Target, a WXG100 family type VII secretion protein from Micromonosporaceae: MSALIIIDADALNRVAAELKVPAETVRRAIEAFNDTIAGIGKPWGDDKLGKEWAKVYNPGVLSVQEGFDQIVDSLIGLSEDFKTMAKAYLHAEQSNTR

Starting antibody Fv: VH: QVQLQQPGAELVKPGASVKLSCKASGYSLRGVYMHWVKQRPGRGLEWIGRIRMLSELIKYNEKFKSKATLTVDKPSSTAYMQLSSLTSEDSAVYYCAREDIEGGKRDQYWGQGTTLTVSS VL: QAVVTQESALTTSPGETVTLTCRSSTGAVTTGNGPNWVQEKPDHLFTGLIGGTSNRNPGVPARFSGSLIGDKAALTITGAQTEDEAIYFCALVYNDQWVFGGGTKLTVL

The two are predicted to dock like this:
Amino acid sequence: MSALIIIDADALNRVAAELKVPAETVRRAIEAFNDTIAGIGKPWGDDKLGKEWAKVYNPGVLSVQEGFDQIVDSLIGLSEDFKTMAKAYLHAEQSNTR
Amino acid sequence: QVQLQQPGAELVKPGASVKLSCKASGYSLRGVYMHWVKQRPGRGLEWIGRIRMLSELIKYNEKFKSKATLTVDKPSSTAYMQLSSLTSEDSAVYYCAREDIEGGKRDQYWGQGTTLTVSS
Amino acid sequence: QAVVTQESALTTSPGETVTLTCRSSTGAVTTGNGPNWVQEKPDHLFTGLIGGTSNRNPGVPARFSGSLIGDKAALTITGAQTEDEAIYFCALVYNDQWVFGGGTKLTVL
């Protein structure tokens, strides 16, 4: 058996807080991407060629947007999971030290 | 089955603000959008915006960006929409609609709507 | 700004197959537009039917199907029933925003 690794509640809470940093970075990238898409609008116009271009462009934009949203959800979810683990560990530690 | 709880009616004065609630108790927040939709007679449905319940990422319809503010209280699984500077044009039925996108599904569950009346 | 167009009204009979369509002013409807369909019955009762072009919501009868037909999204009711009389809305996604069609009033006689 490998050595037992003991993780305290403070370390878990620090990791939970640190995960919000990359989550905020991705959140800013989402905003920049969406602002760029909105600013571009419909550069292909309303003609026949532009409508055919939209058939490729729109699925690609949706795929990027959903991928970014999922990354942020995963980082925030993981941060909350570490907070839950820290709370459970702290309660067990307090019970033992009483 | 997913159930969304909205208040049936709200009566408010012009110029005031109101905060409409949509409670989605008993379900995960992961991979969930809460949409808000306005319905007026003869006007069909207007999409106001949506909020990702866990991460709180928001997208607004530009028409409503200065009117509506979307928030979430995660512990209670409750989405809120605040409407500001109310006028008679804000009198409508407002729905929340939950979209579950985890695993690529896109299942939709609609609330019963809140009837907002703006009257002096 | 994108406009989503649906038939204003359609009439069918029990047992018949009817197809409702959803058109985009910006071009052909694709899966990137995430076509979704919702049914409104009296007293503002909204039921989600189809999401992501063709994915039926849980509990929705198998007679309802979603697809892309030509340049449009489509909701097909195979073997319409009298309880299918309702208003049907489609929504298309543009830059992560929903745009609703005007709705189709389906009458089943």
């Amino acid at each position: 058996m490998s050595a037992l690794i003991i993780i305290d509640a403070d370390a878990l809470n620090r990791v939970a807080a640190e995960l919000k940093v990359p989550a905020e970075t991705v959140r800013r990238a989402i905003e920049a991407f969406n602002d760029t898409i909105a600013g571009i609008g419909k550069p292909w116009g309303d003609d026949k060629l532009g409508k055919e271009w939209a058939k490729v462009y729109n699925p690609g934009v949706l795929s990027v947007q959903e991928g970014f949203d999922q990354i942020v959800d995963s980082l925030i979810g993981l941060s909350e999971d570490f907070k839950t683990m820290a709370k459970a560990y702290l309660h067990a530690e307090q019970s033992n030290t009483r | 089955q997913v159930q969304l709880q909205q208040p049936g009616a709200e009566l408010v004065k012009p110029g005031a603000s109101v905060k409409l609630s949509c409670k989605a108790s008993g379900y995960s927040l992961r991979g969930v959008y809460m949409h808000w939709v306005k319905q007026r007679p003869g006007r069909g449905l207007e999409w106001i915006g949506r909020i990702r319940m866990l991460s709180e990422l928001i997208k607004y319809n530009e028409k409503f960006k200065s009117k509506a503010t979307l928030t979430v209280d995660k512990p209670s699984s409750t989405a809120y929409m605040q409407l500001s500077s109310l006028t008679s044009e804000d009198s409508a039925v407002y729905y929340c609609a939950r979209e579950d996108i985890e695993g690529g599904k896109r299942d939709q569950y609609w609330g019963q709507g809140t009837t907002l009346t703006v009257s002096s | 700004q994108a406009v989503v167009t649906q038939e204003s009204a359609l009439t069918t009979s029990p047992g018949e197959t009817v197809t409702l369509t959803c058109r985009s002013s910006t071009g052909a409807v694709t899966t990137g537009n995430g076509p979704n369909w919702v049914q409104e019955k009296p007293d503002h009762l909204f039921t989600g039917l189809i999401g992501g072009t063709s994915n039926r919501n849980p509990g929705v009868p198998a007679r309802f199907s979603g697809s892309l037909i030509g340049d449009k999204a489509a909701l097909t009711i195979t073997g319409a029933q009298t309880e299918d009389e309702a208003i049907y809305f489609c929504a298309l996604v543009y830059n992560d925003q929903w745009v609703f069609g005007g709705g189709t009033k389906l009458t089943v006689l």

The site is mostly helical, with acidic residues such as Glu66, Asp69, Asp73 and Glu80 facing the heavy chain, and Lys42 and Lys55 facing the light chain. Antibody residues are marked heavy or light and numbered sequentially along each chain; unmarked residues belong to the target. Every structure and binding outcome here is computed, and none is measured.

## Candidate 1

How would you characterise the predicted impact of heavy Leu29Phe + heavy Leu54Gln + light Asp96Asn on the bound state?

Result: It is predicted to be stabilised, and this becomes the running best. In CDR-H2, heavy Gln54 keeps the leucine's packing against Asp73 and Ile76 and adds a hydrogen bond to Glu80. In CDR-L3, light Asn96 loosens contact with Gln65 but removes a negative charge near Asp69. Both plausibly help, though neither is isolated. Heavy 29, in CDR-H1, makes no lasting contact either way.

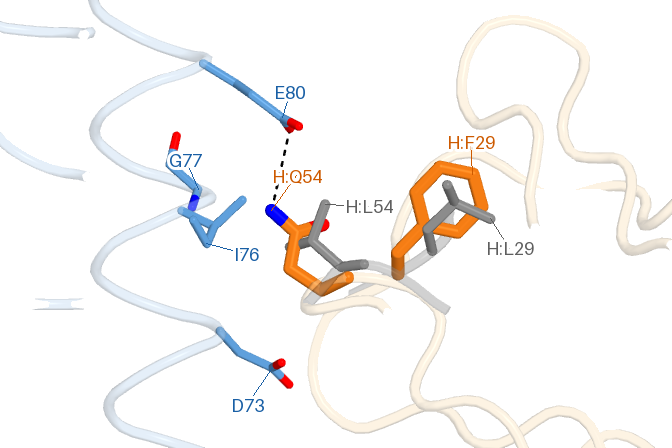
Heavy Leu54Gln and Leu29Phe with Asp73, Ile76, Gly77 and Glu80, showing old side chains in gray, new ones in orange and target residues in blue. Here and below, any dashes link polar atoms that lie close in one sampled model; the text goes by what most predictions agree on, which may be fewer bonds.

## Candidate 2

Going by the predictions, should heavy Glu102Gln + light Asn96Gln be avoided?

Result: No, the pair boosts predicted binding and is carried forward. Light Asn96 only grazes Asn34 and Gln65, whereas the longer glutamine hydrogen-bonds to the first and packs against the second. Heavy 102, in CDR-H3, has no stable contact before or after, though shedding its charge may suit this acidic surface.

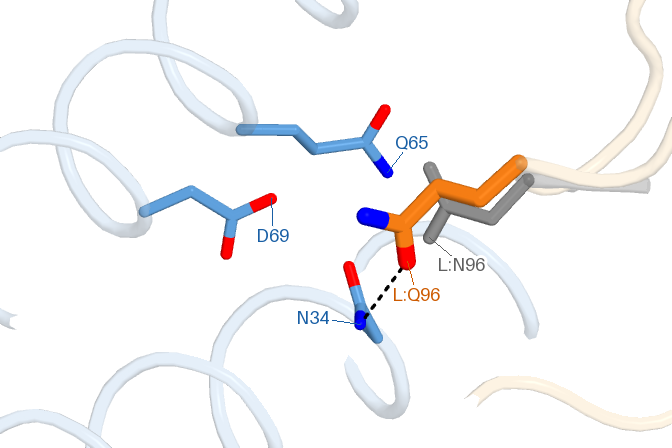
Light Asn96Gln with Asn34, Gln65 and Asp69.

## Candidate 3

Is the light Gly34Pro variant expected to be a poorer binder than the running best?

Result: No, it is a better predicted binder and is kept. The CDR-L1 glycine has no steady contact, while proline rests against Leu62. Light Asn33 gains a hydrogen bond to Asn58, and heavy Arg106 takes over the Glu66 salt bridge from heavy Arg52. Proline probably supplies a nonpolar surface and stiffens the loop.

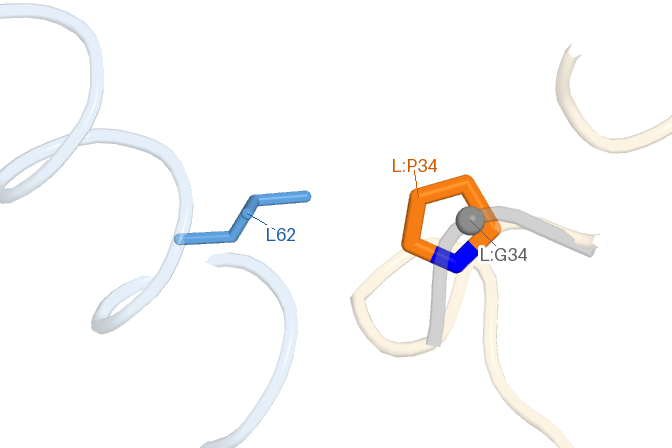
Light Gly34Pro with Leu62.

## Candidate 4

Is the heavy Arg106Trp + light Gly27Leu variant predicted to be the better binder here?

Result: No, it is predicted to be worse. In CDR-H3, tryptophan gives up the Glu66 salt bridge, which passes to heavy Arg52. In CDR-L1, leucine loses the glycine's faint touch on Lys42 and Asp46, and light Pro34 leaves Leu62. This candidate alone cannot assign blame.

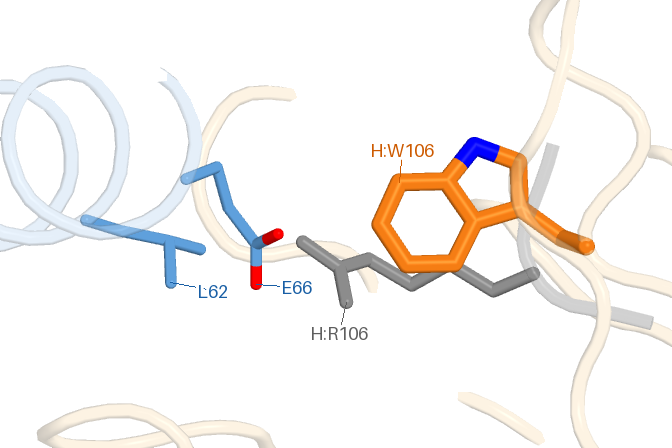
Heavy Arg106Trp with Leu62 and Glu66.

## Candidate 5

What is the modelled impact of heavy Gly31Arg + light Gly27Tyr + light Pro34Trp on the bound state?

Result: It is strongly destabilised in the model. In CDR-H1, heavy Arg31 keeps the backbone hydrogen bond to Asp73 and adds packing on Gln70. Light Trp34 still meets Leu62, light Tyr27 finds no steady partner, and light Asn33 loses Asn58. These contacts hardly explain so large a drop; the added bulk may strain the loops.

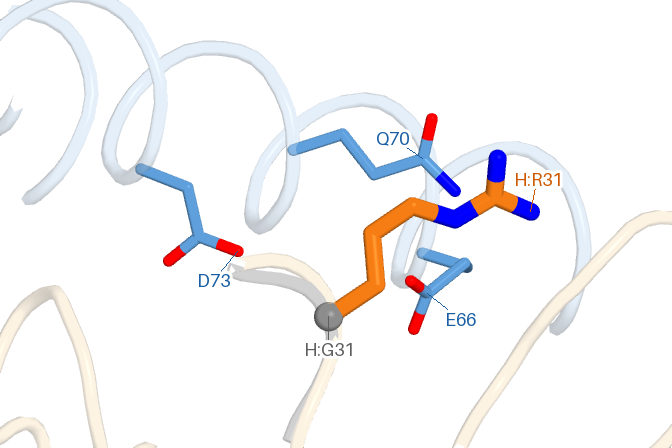
Heavy Gly31Arg with Glu66, Gln70 and Asp73.

## Candidate 6

Do the predictions advise against heavy Arg52Gln + light Thr26Phe + light Gly27Arg?

Result: Yes, predicted binding drops. In CDR-H2, neutral heavy Gln52 still touches Asp69 and bonds to its backbone, but forfeits the arginine's salt bridges to Asp69 and Asp73. In CDR-L1, light Phe26 loses the backbone hydrogen bond to Lys42, and light Arg27 merely brushes Lys42 and Asn58. The lost charge pairing is a likely, unproven cause.

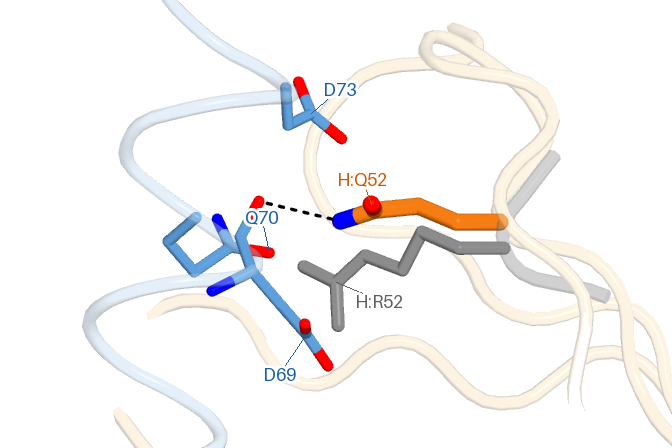
Heavy Arg52Gln with Asp69, Gln70 and Asp73.

## Candidate 7

Is heavy Arg30Tyr + heavy Gly31Ala + heavy Ser55Glu modelled as a poorer binder than the running best?

Result: Yes, far poorer in the model, with no reliable bound arrangement. Beforehand, heavy Arg30 in CDR-H1 packs on Gly77 and pairs with Asp81, heavy Gly31 bonds to Asp73, and heavy Ser55 in CDR-H2 contacts Arg27 and Val72. Removing a positive charge and adding a negative one plausibly suits this acidic region badly.

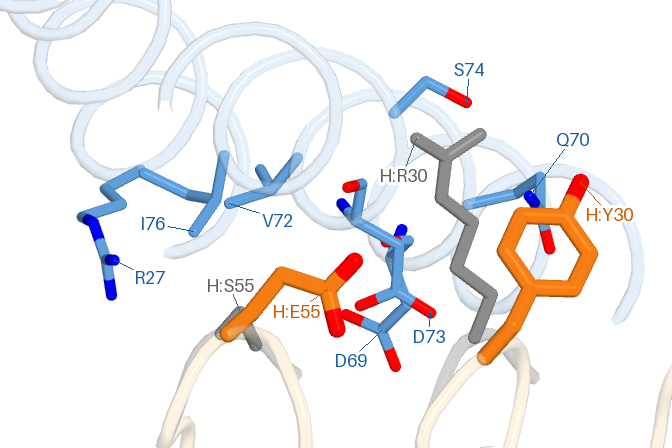
Heavy Arg30Tyr and Ser55Glu, laid onto the earlier pose, with nearby residues including Arg27, Val72 and Asp73.

## Candidate 8

Is light Gln96Ile predicted to give the better binder?

Result: No, it is predicted to be comparable, so glutamine stays. Both side chains pack against Gln65, suggesting that this position does not need a polar tip.

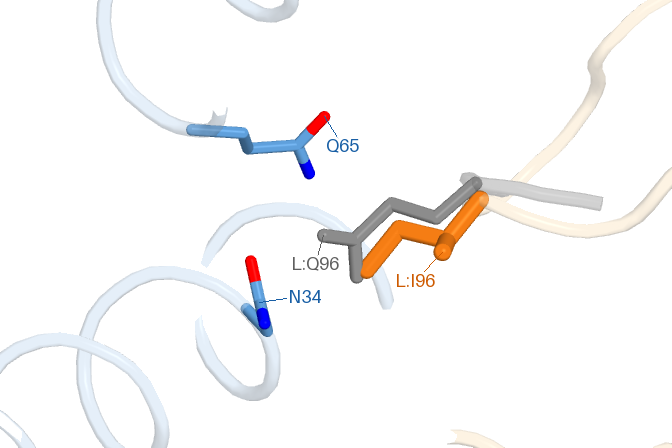
Light Gln96Ile with Asn34 and Gln65.

## Candidate 9

How is heavy Arg30His + light Thr26His + light Gly32His expected to affect the bound state?

Result: It is expected to be strongly destabilised, and no convincing pose emerges. Mostly neutral histidine is a poor substitute for the arginine that pairs with Asp81. The light swaps alter a residue bonded to Lys42 and a CDR-L1 glycine skimming Asn58, Pro59 and Leu62, where a ring may not fit. Their effects cannot be separated.

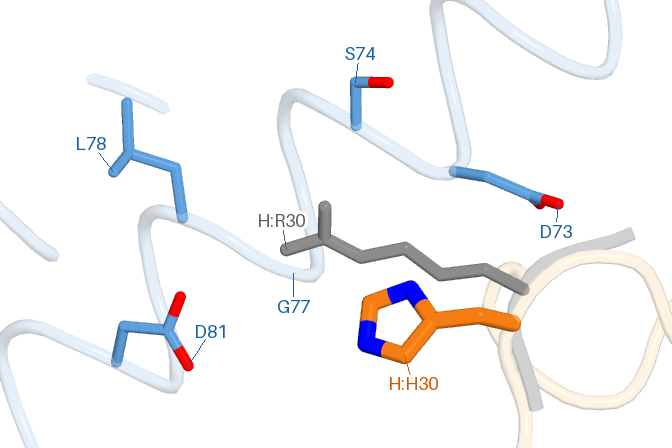
Heavy Arg30His, laid onto the earlier pose, with nearby residues including Asp73, Gly77 and Asp81.

## Candidate 10

On predicted binding, should heavy Tyr33Ser + light Gly27Pro + light Thr31Ile be avoided?

Result: Yes, predicted binding falls. The short serine in CDR-H1 loses the tyrosine's hydrogen bond to Asp69. In CDR-L1, faint contacts firm up: light Pro27 packs on Asp46 and Lys51, and light Ile31 on Pro59. However, light Thr26 loses its bond to Lys42, and the new packing apparently fails to offset the losses.

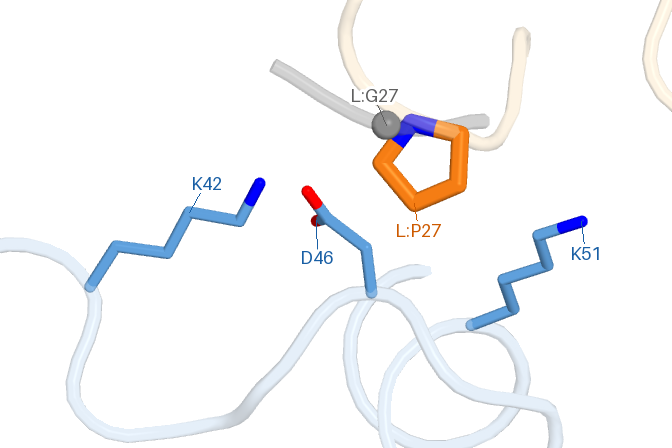
Light Gly27Pro with Lys42, Asp46 and Lys51.

## Candidate 11

Is the light Gly27Lys variant a poorer predicted binder than the running best?

Result: No, it is predicted to be equivalent, and is not adopted. Lysine replaces a faint contact with a like charge near Lys42. The lack of a penalty suggests that its flexible side chain can escape into solvent.

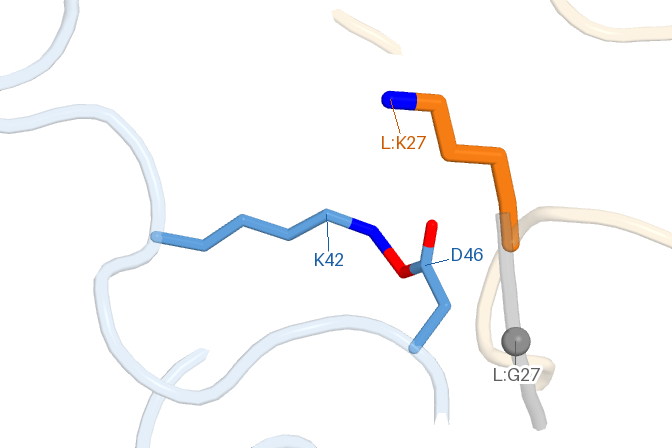
Light Gly27Lys with Lys42 and Asp46.

## Candidate 12

Is light Gly27Ser predicted to make the better binder here?

Result: No, it is predicted to be comparable, and glycine remains. Serine only brushes Lys42, much as glycine does, so this position seems to contribute little directly.

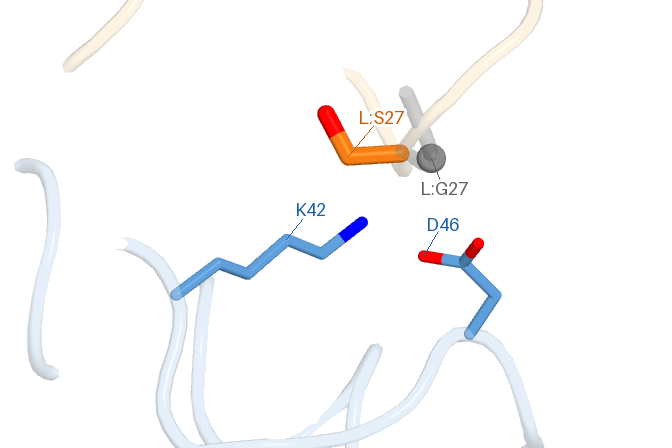
Light Gly27Ser with Lys42 and Asp46.

## Candidate 13

How would you characterise the computed impact of heavy Ser55Met on the bound state?

Result: It is computed to be destabilised. Methionine packs against Arg27, Val72 and Ile76, but the serine's backbone hydrogen bond to Arg27 disappears, as does the bond from heavy Gln54 to Glu80. A long side chain here probably shifts CDR-H2, which also fits the glutamate in candidate 7.

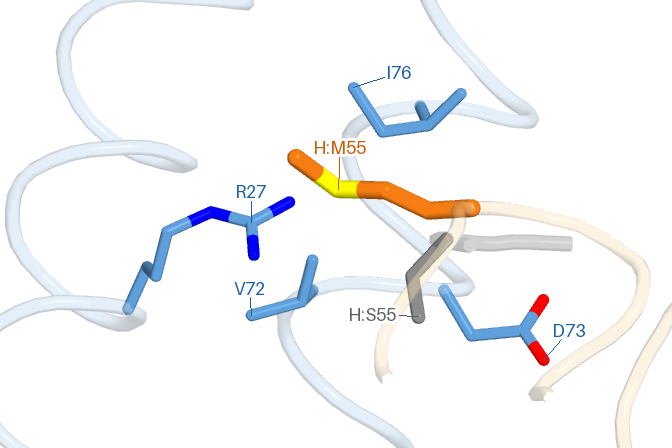
Heavy Ser55Met with Arg27, Val72, Asp73 and Ile76.

## Candidate 14

Should heavy Ile101Thr + light Gly32Ser be avoided, according to the model?

Result: Yes, predicted binding drops sharply. In CDR-H3, the smaller threonine loses the isoleucine's packing on Glu66. Light Ser32 presses on Asn58 and Pro59 more than glycine does, while its CDR-L1 neighbours lose contacts with Lys42, Lys55 and Asn58. Even a small side chain may displace this loop, though either swap could be responsible.

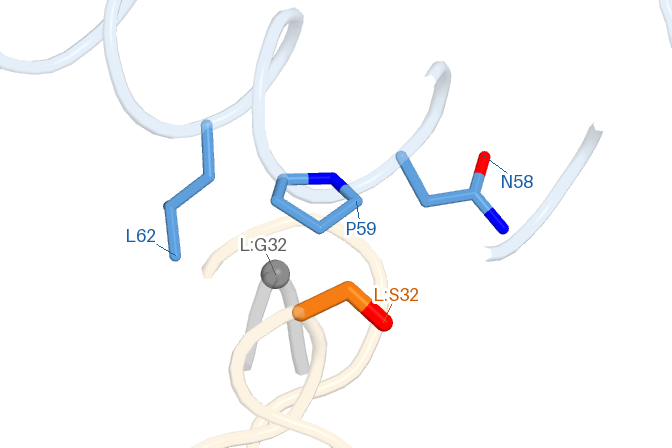
Light Gly32Ser with Asn58, Pro59 and Leu62.

## Candidate 15

Is heavy Arg106Trp alone expected to bind more poorly than the running best?

Result: No, it is predicted to be equivalent, and arginine stays. Tryptophan loses the Glu66 salt bridge, but heavy Arg52 and heavy Tyr33 engage Glu66 instead, apparently compensating. The drop in candidate 4 therefore points to light Gly27Leu or to the combination.

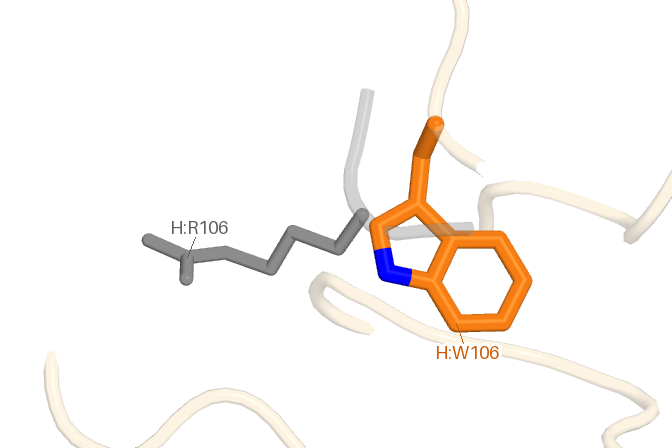
Heavy Arg106Trp, with the old binder laid onto the new pose and no target residue near enough to draw.

## Candidate 16

Is heavy Gly31Asp + heavy Tyr33Phe + light Gly32Ala predicted to be the better binder?

Result: No, it is predicted to be far worse, with no trustworthy pose. Aspartate puts a negative charge where glycine bonds to Asp73, phenylalanine lacks the hydroxyl that reaches Asp69, and alanine adds bulk beside Pro59. Any of these could contribute.

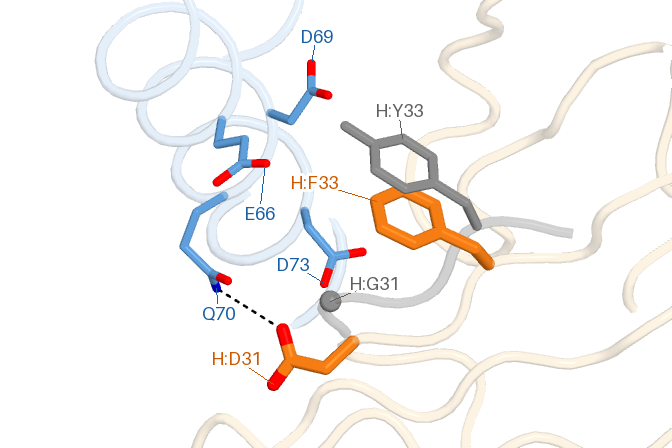
Heavy Gly31Asp and Tyr33Phe with Glu66, Asp69, Gln70 and Asp73.

## The final design

Candidate 3 is the overall best: VH: QVQLQQPGAELVKPGASVKLSCKASGYSFRGVYMHWVKQRPGRGLEWIGRIRMQSELIKYNEKFKSKATLTVDKPSSTAYMQLSSLTSEDSAVYYCAREDIQGGKRDQYWGQGTTLTVSS VL: QAVVTQESALTTSPGETVTLTCRSSTGAVTTGNPPNWVQEKPDHLFTGLIGGTSNRNPGVPARFSGSLIGDKAALTITGAQTEDEAIYFCALVYNQQWVFGGGTKLTVL

It carries heavy Leu29Phe + heavy Leu54Gln + heavy Glu102Gln + light Gly34Pro + light Asp96Gln. It is predicted to bind far better than the start, with a confidently modelled interface.

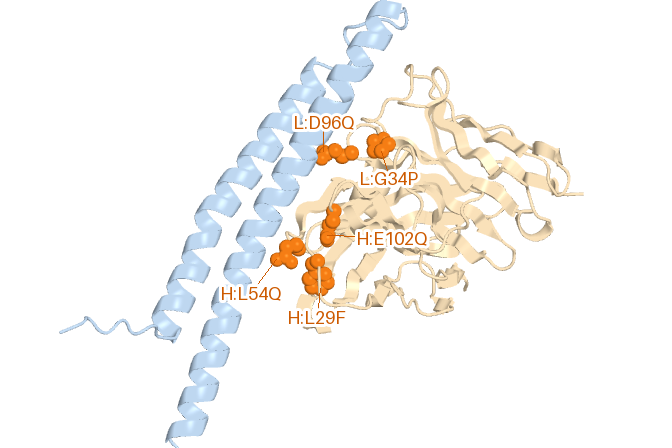
The final complex, with the target pale blue, the antibody pale orange and changed side chains as orange spheres.

## What this target wants

The predictions favor positive charges and hydrogen-bond donors against the acidic surface: heavy Arg30 for Asp81, heavy Arg52 for Asp69 and Asp73, heavy Tyr33 for Asp69, and heavy Gln54 and framework heavy Lys74 for Glu80. Heavy Ile101 packs on Glu66, while heavy Arg106 is replaceable.

On the light chain, they favor proline at 34 against Leu62, an uncharged residue at 96, and a CDR-L1 that keeps its contacts with Lys42, Lys55 and Asn58. Light 27 tolerates serine or lysine without gain.

They argue against enlarging heavy Ser55, adding negative charge near the acidic residues, or replacing heavy Gly31 or light Gly32, although the last two warnings rest on combined swaps. Extra packing that costs existing hydrogen bonds tends to lower predicted binding.